Reading mutations in a minibinder against a lipocalin-type domain

A methionine on one of the target's helices sits amid the binding site, offering a flexible, nonpolar side chain for a binder to close around. The target is a lipocalin/cytosolic fatty-acid binding domain-containing protein from Panagrolaimidae, and the binder is an 81-residue minibinder with three helices. Every structure and outcome here is computed, and no binding has been measured.

Target sequence: MDAFIGKWEHVECENFDAYMKQIGVGMIQRKMAGALKPTITYEKNGNKWKITVASSVKNTVTEFELDVEFEETTPDGRKAKSTFHFENGKLIQIQKSDKDSRFERWIEGDHLITTGECEGVKYKRVNKRV

Starting binder: GEPPLEPLSDDERREVRKVVRQYRRYEKNGGDDFTDDDAQRLLKALKKFTKILEKAPPSDFDDSDVQLLLRLIQFLAAFQQ

The predicted pose of the binder on its target:
Amino acid sequence: MDAFIGKWEHVECENFDAYMKQIGVGMIQRKMAGALKPTITYEKNGNKWKITVASSVKNTVTEFELDVEFEETTPDGRKAKSTFHFENGKLIQIQKSDKDSRFERWIEGDHLITTGECEGVKYKRVNKRV
Amino acid sequence: GEPPLEPLSDDERREVRKVVRQYRRYEKNGGDDFTDDDAQRLLKALKKFTKILEKAPPSDFDDSDVQLLLRLIQFLAAFQQ
Repeated sequence: MDAFIGKWEHVECENFDAYMKQIGVGMIQRKMAGALKPTITYEKNGNKWKITVASSVKNTVTEFELDVEFEETTPDGRKAKSTFHFENGKLIQIQKSDKDSRFERWIEGDHLITTGECEGVKYKRVNKRV
Repeated sequence: GEPPLEPLSDDERREVRKVVRQYRRYEKNGGDDFTDDDAQRLLKALKKFTKILEKAPPSDFDDSDVQLLLRLIQFLAAFQQ
């Protein structure tokens, strides 16, 4: 998982509007979110991981340990419980709420690939190492 | 040390009300007339108010328009993981 360490700038995203609609995000918010091009930073301190997502509006920080459940708030305001697992070169996040989401993240060369899925609707994001 | 709190000015409160009124109008209409230019204008306003609201005292958050603006900022910040 140490290959994730570093800074990753936005390249492209596919089917993000459909995914956001599936999780209950309204059209205004989908248009605003779709216009953001976030930079993602991964850091490690011992067993703790830190993901910083930097956008033109506000930065967020997620801190986790692999295989340790934690609480977070989904973008649409729902409370969720998430756990991160690292398997076969993929960082997998299971987010449990009213509607469960599964995220998978892996490295292809200098590219960080993210997929997210909720109830059969899947998006893909590509970031590149800077 | 914590930076000092900076209450919203009268001009800033008027701007919040204007932005929130426009957002609520689009939301009520289901976004039918909401353009990409409208999205960019809202993002610019939210970017401005992100810094202002980080310093605002708790009493400013009793205002429902300020609360809505904060929820939009938090939504956009959280969504990009």

That methionine is M32, and at the start binder L42, L43 and L76 lie against it. Binder Y23, Y26 and F34 cover target I28, while binder D36 forms a salt bridge with target K31. Along helix 3, binder I73 meets target V57 and K58, and binder F79 reaches target F16, M20, I23, V25 and P75. Each variant mutates the best design so far and is compared with it.

Variant 1. Changing L to R at position 46 is predicted to make the interface much less stable. L46, in helix 2, only grazes target M32 and V57, and with arginine the complex cannot be modelled with confidence. A long, charged side chain probably fits poorly between these nonpolar neighbours. The starting design stays.

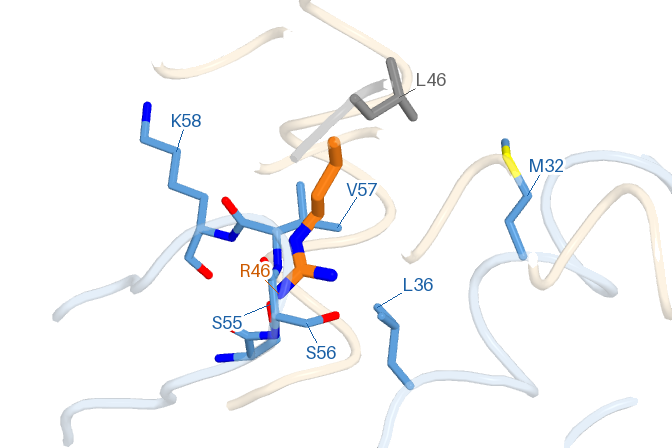
L to R at position 46 near target M32 and V57, with the variant laid onto the earlier pose, the old side chain gray, the new one orange and target residues blue. Here and below, any dashes link polar atoms that lie close in one sampled model; some don't hold up in repeat predictions, and the text doesn't count them.

Variant 2. Y to D at position 26 with A to F at position 77 is predicted to be unfavorable for binding. Y26 in helix 1 rests against target I28, and A77 in helix 3 against target K58. Aspartate replaces a broad ring with a charge, while phenylalanine needs far more room than alanine. Either could be responsible, since no reliable pose emerges, and neither is kept.

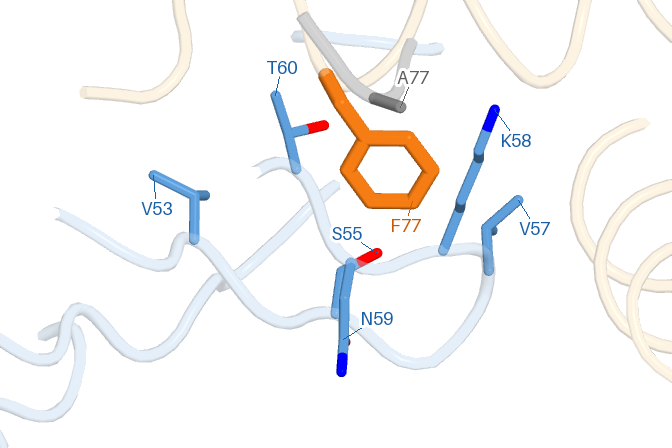
A to F at position 77, with target V57, K58 and T60.

Variant 3. With D to N at position 36, K to R at position 47 and A to I at position 77, the binder is expected to bind less strongly. Asparagine lacks the charge that D36, in helix 2, pairs with target K31. Arginine preserves the charge of K47 beside target S56, and isoleucine adds bulk next to target K58. The lost salt bridge is one possible cause, but the pose is uncertain and the mutations cannot be separated. All are dropped.

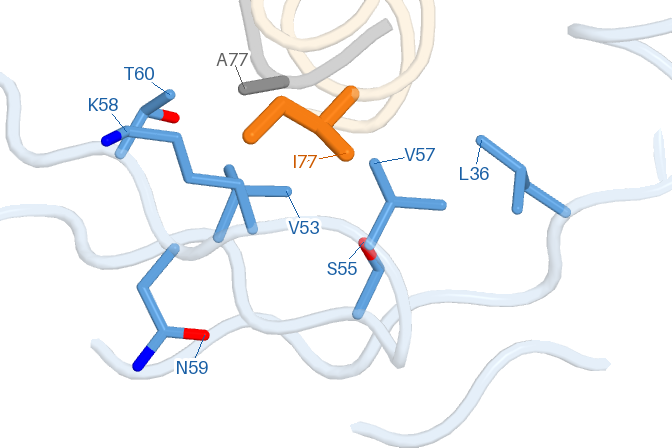
A to I at position 77, with target S55, V57 and K58.

Variant 4. After L to I at position 46 and Q to M at position 81, the modelled interface is plausibly as stable as before. I46 stays nonpolar and sits more firmly against target M32, which binder Y23 now also reaches. At the binder's C terminus, M81 keeps the contact with target V53 but trades the hydrogen bond to target T62 for simple packing, while its backbone bonds to target Y123. These gains and losses may cancel. The starting design remains the best so far.

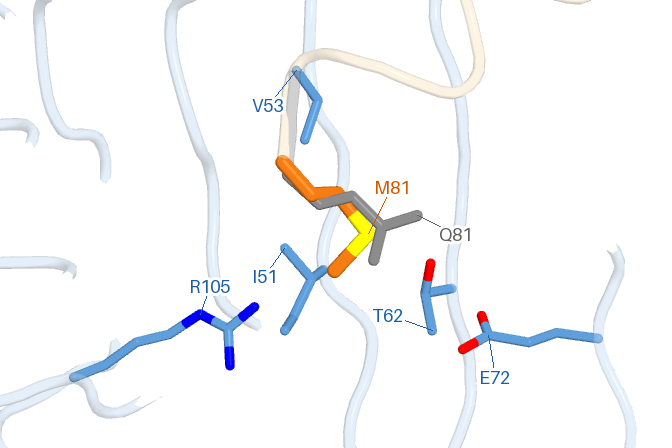
Q to M at position 81, with target V53 and T62.

Variant 5. G to R at position 31, L to W at position 76 and A to S at position 77 are together predicted to be highly unfavorable. G31 lies in the loop after helix 1, at the edge of target M27 and I28, and A77 adjoins target K58. L76 nestles among target M32, A33, L36 and V57, where tryptophan may be too large. Losing glycine could also strain the loop. With no dependable pose the cause stays open, and the variant is discarded.

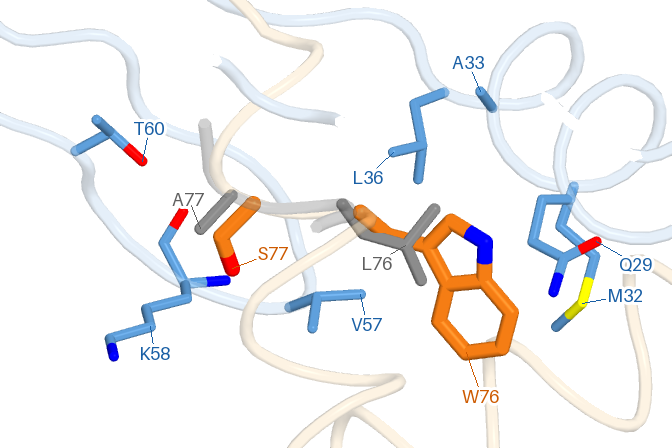
L to W at position 76 and A to S at position 77, with target M32, A33, L36 and K58.

Variant 6. Given Q to N at position 40, L to F at position 72 and A to N at position 78, the binder is predicted to bind less strongly. Q40 in helix 2 just brushes target A35, while L72 and A78 in helix 3 touch target Q29 and P75 respectively. Asparagine generally supports helices poorly, and phenylalanine might crowd Q29. No trustworthy structure is available to check either idea, and nothing carries forward.

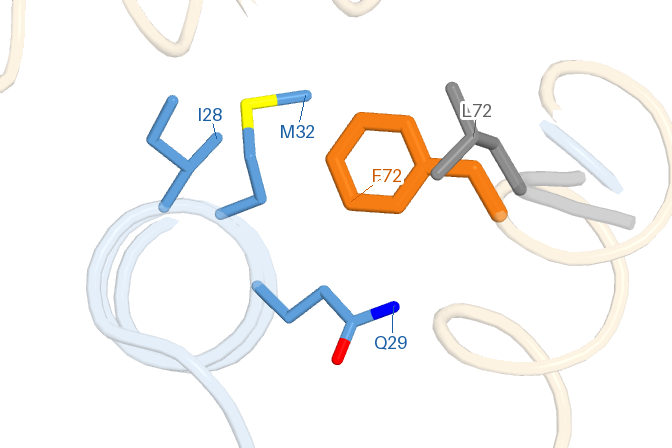
L to F at position 72, with target I28, Q29 and M32.

Variant 7. K to V at position 47 and F to Y at position 79 leave the predicted interface about as stable as before. V47 adds target V57 to the existing contact with S56. Y79 keeps target F16 and gains A33 but leaves M20, I23, V25 and P75, perhaps because its hydroxyl suits that nonpolar pocket poorly. Binder Q81 also loses target V53. With no net gain, the starting design stands.

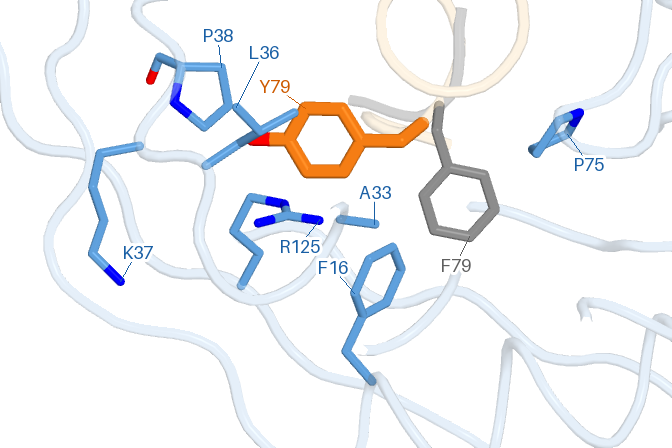
F to Y at position 79, with target F16, A33 and P75.

Variant 8. L to M at position 42 with T to N at position 50, both in helix 2, is predicted to be favorable for binding. M42 lies against target M32, as leucine does. T50 hydrogen-bonds to the backbone of target V57 and leans on K58, whereas N50 only skims them. Binder L43 newly reaches V57, so the helix may settle a little differently, but the contacts do not clearly explain the gain or assign it to either mutation. This becomes the best design so far.

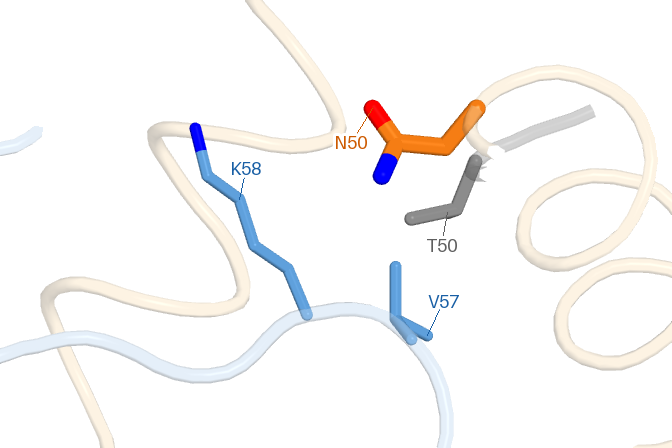
T to N at position 50, with target V57 and K58.

Variant 9. With F to W at position 34 and F to D at position 79, the binder is expected to bind far less strongly. F34, in the loop before helix 2, covers target I28, K31 and M32, and tryptophan enlarges its ring. Aspartate brings a charge to the nonpolar pocket around target F16, M20 and I23, where shedding water is probably costly. The model finds no convincing pose, and both mutations are left behind.

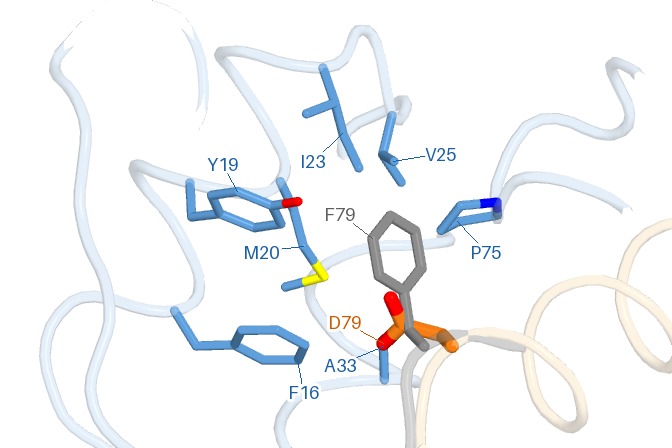
F to D at position 79, with target F16, M20, I23 and V25.

Variant 10. F to W at position 34, on its own, is predicted to make the interface less stable. W34 still meets target I28, K31 and M32, and binder E27 and L46 even gain contacts with I28 and M32 respectively. The contacts do not account for the setback, though the larger ring may fit less comfortably. The loss is smaller than in variant 9, suggesting that D79 adds harm of its own there. F34 stays.

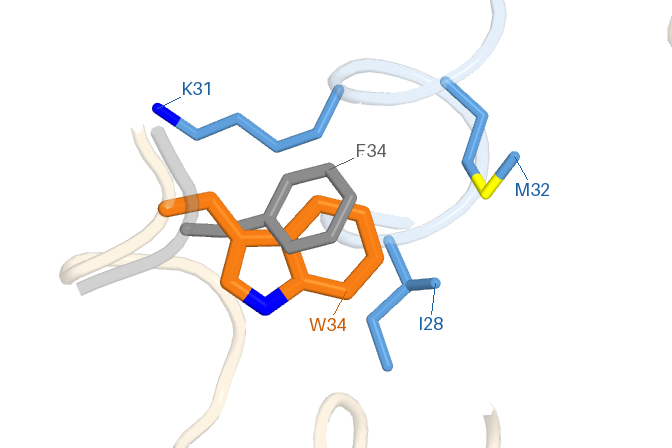
F to W at position 34 beside target I28, K31 and M32, with the old binder laid onto the new pose.

Variant 11. L to M at position 76 with Q to Y at position 80 is computed to be unfavorable for binding. M76 retains target M32 and L36 and gains Q29 and V57, but loses A33. Y80, in the tail after helix 3, keeps target L36, adds P38 and hydrogen-bonds to the backbone of A33. The weaker result is not evident from this broader set of contacts, a reminder that touching more need not mean fitting better. Neither mutation is adopted.

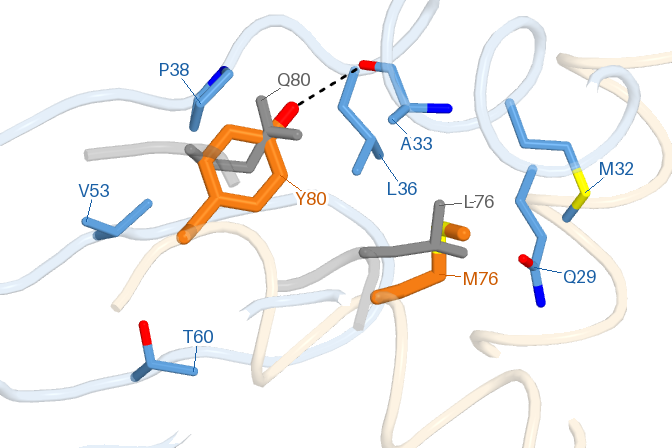
Q to Y at position 80 and L to M at position 76, with target M32, A33, L36 and P38.

Variant 12. Mutating Y to W at position 23, F to Y at position 34 and L to H at position 76 is predicted to weaken binding greatly. Y23 in helix 1 touches target I28 and hydrogen-bonds to Q29, using a ring hydroxyl that tryptophan lacks. Y34 and H76 bring polar groups to the largely nonpolar surface around target M32. Any of these could matter, and the pose is too uncertain to tell. Variant 8 remains the best so far.

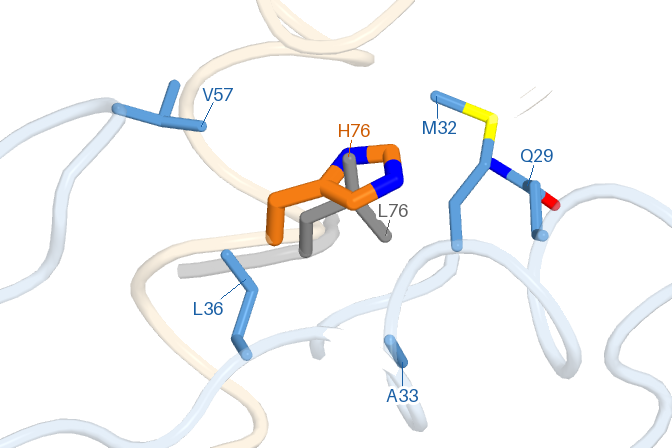
L to H at position 76, with target M32, A33 and L36.

Variant 13. After L to R at position 43, N to Y at position 50 and L to Y at position 76, the interface is predicted to be far less stable. L43 spans target M32, A35, L36 and V57, sharing M32 and L36 with L76. Putting a charge and a large ring on that patch plausibly disrupts it, and Y50 adds bulk near target V57 and K58. No credible pose results, and the set is rejected.

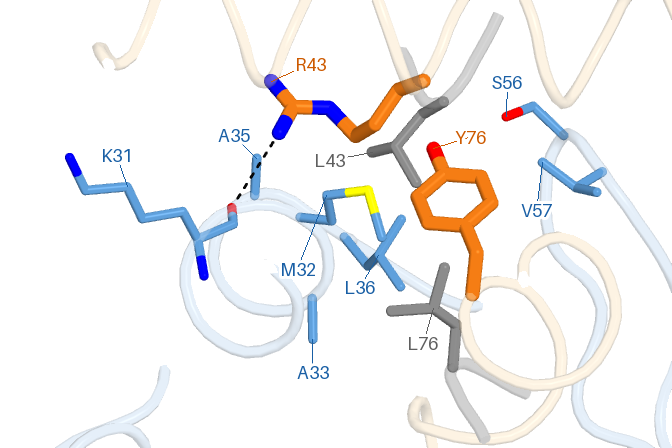
L to R at position 43 and L to Y at position 76, with target M32, L36 and V57.

Variant 14. F to L at position 79 is predicted to be favorable for binding. F79 presses against target F16, M20, I23, V25 and P75, whereas L79 only lightly touches F16, M20, I23, A33, Y123 and R125. Binder Q80 gains a hydrogen bond to the backbone of target A33. A smaller side chain that is still nonpolar may give the end of helix 3 room to settle. This is now the best design so far.

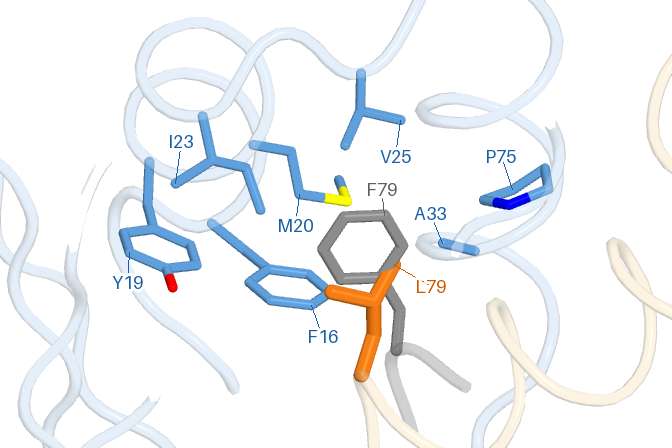
F to L at position 79, with target F16, M20, I23 and A33.

Variant 15. With V to N at position 19, K to R at position 47 and A to R at position 78, the binder is expected to bind more strongly. Position 19, in helix 1, has no lasting target contact before or after. R47 keeps target S56 but loses V57, and binder L43 loses target A35. Unlike A78 in variant 14, the long R78 holds a steady contact, lying along target T73, T74 and P75. That reach is a plausible source of the gain, though it is not tested alone. All three mutations carry forward.

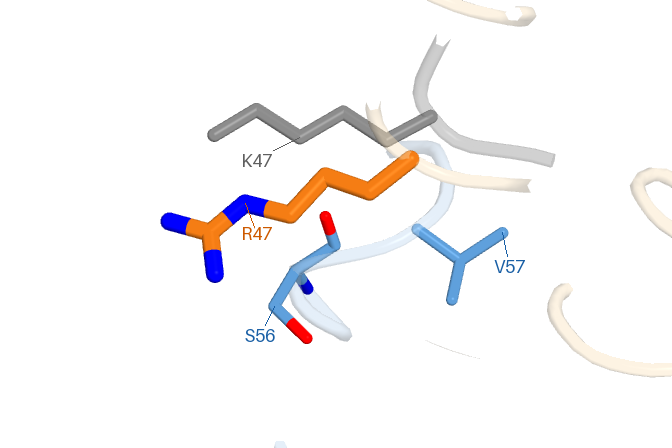
K to R at position 47, with target S56 and V57.

Variant 16. Y to I at position 23 and I to V at position 73 are predicted to leave the interface much less stable. Y23 touches target I28 and M32 and hydrogen-bonds to Q29, and I23 keeps none of this. V73 still meets target V57 and K58, and binder L43 regains target A35. The missing tyrosine is the likelier cause, although the shorter valine may contribute. Variant 15 is retained.

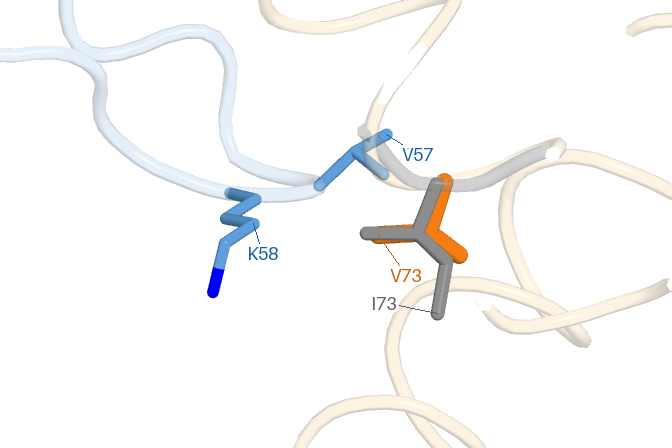
I to V at position 73, with target V57 and K58.

Variant 17. F to L at position 34 is predicted to be strongly unfavorable. L34 keeps target I28 and K31 but no longer reaches M32, and binder A39 loses M32 too. A new contact between binder L79 and target M20 does not compensate. Since tryptophan also falls short, this position seems to need the size and shape of phenylalanine. The mutation is not kept.

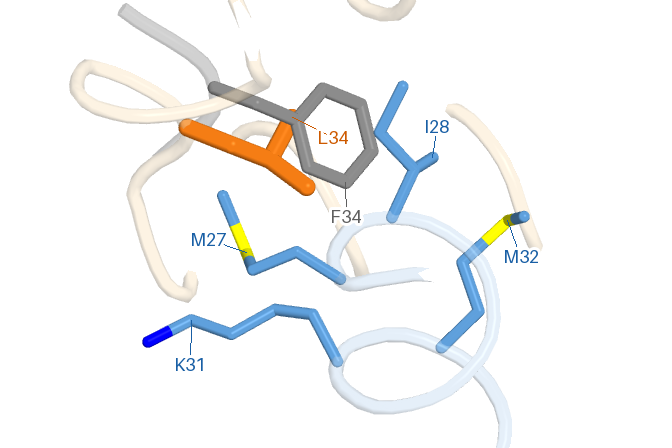
F to L at position 34, with target I28, K31 and M32.

The best design overall is variant 15, carrying N19, M42, R47, N50, R78 and L79. It is predicted to bind far better than the start, and its interface is modelled with confidence.

Final binder: GEPPLEPLSDDERREVRKNVRQYRRYEKNGGDDFTDDDAQRMLKALRKFNKILEKAPPSDFDDSDVQLLLRLIQFLARLQQ

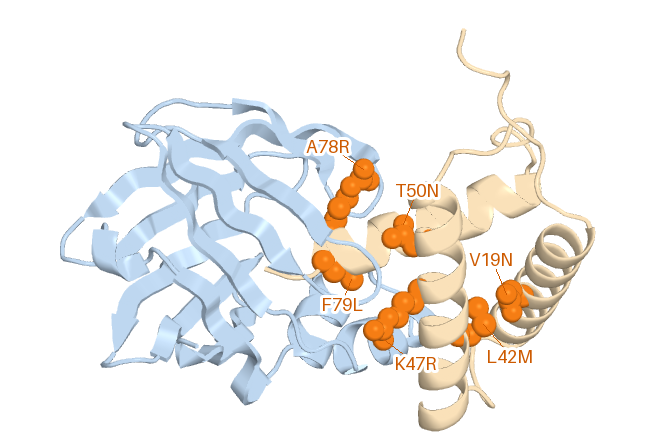
The final complex, with the target pale blue, the binder pale orange and side chains that differ from the start as orange spheres.

For this target, the predictions favor a close, largely nonpolar fit around target I28 and M32, supplied by binder Y23, F34, A39, M42, L43, L72 and L76. Phenylalanine at position 34 has direct support against both a larger and a smaller replacement. The evidence for tyrosine at 23 and leucine at 43 and 76 comes from combined mutations and is less certain. At position 79, the predictions prefer leucine to phenylalanine.

Around this core, the favored design uses polar side chains. Binder D36 pairs with target K31, R47 meets target S56, and R78 stretches along target T73 to P75. In the final model, binder N50 hydrogen-bonds to the backbone of target V57, and binder Q80 to the backbone of target A33 and to R125. The predictions advise against arginine at position 46 and, more tentatively, against charge at 43 or 79, rings at 76 and extra bulk at 77.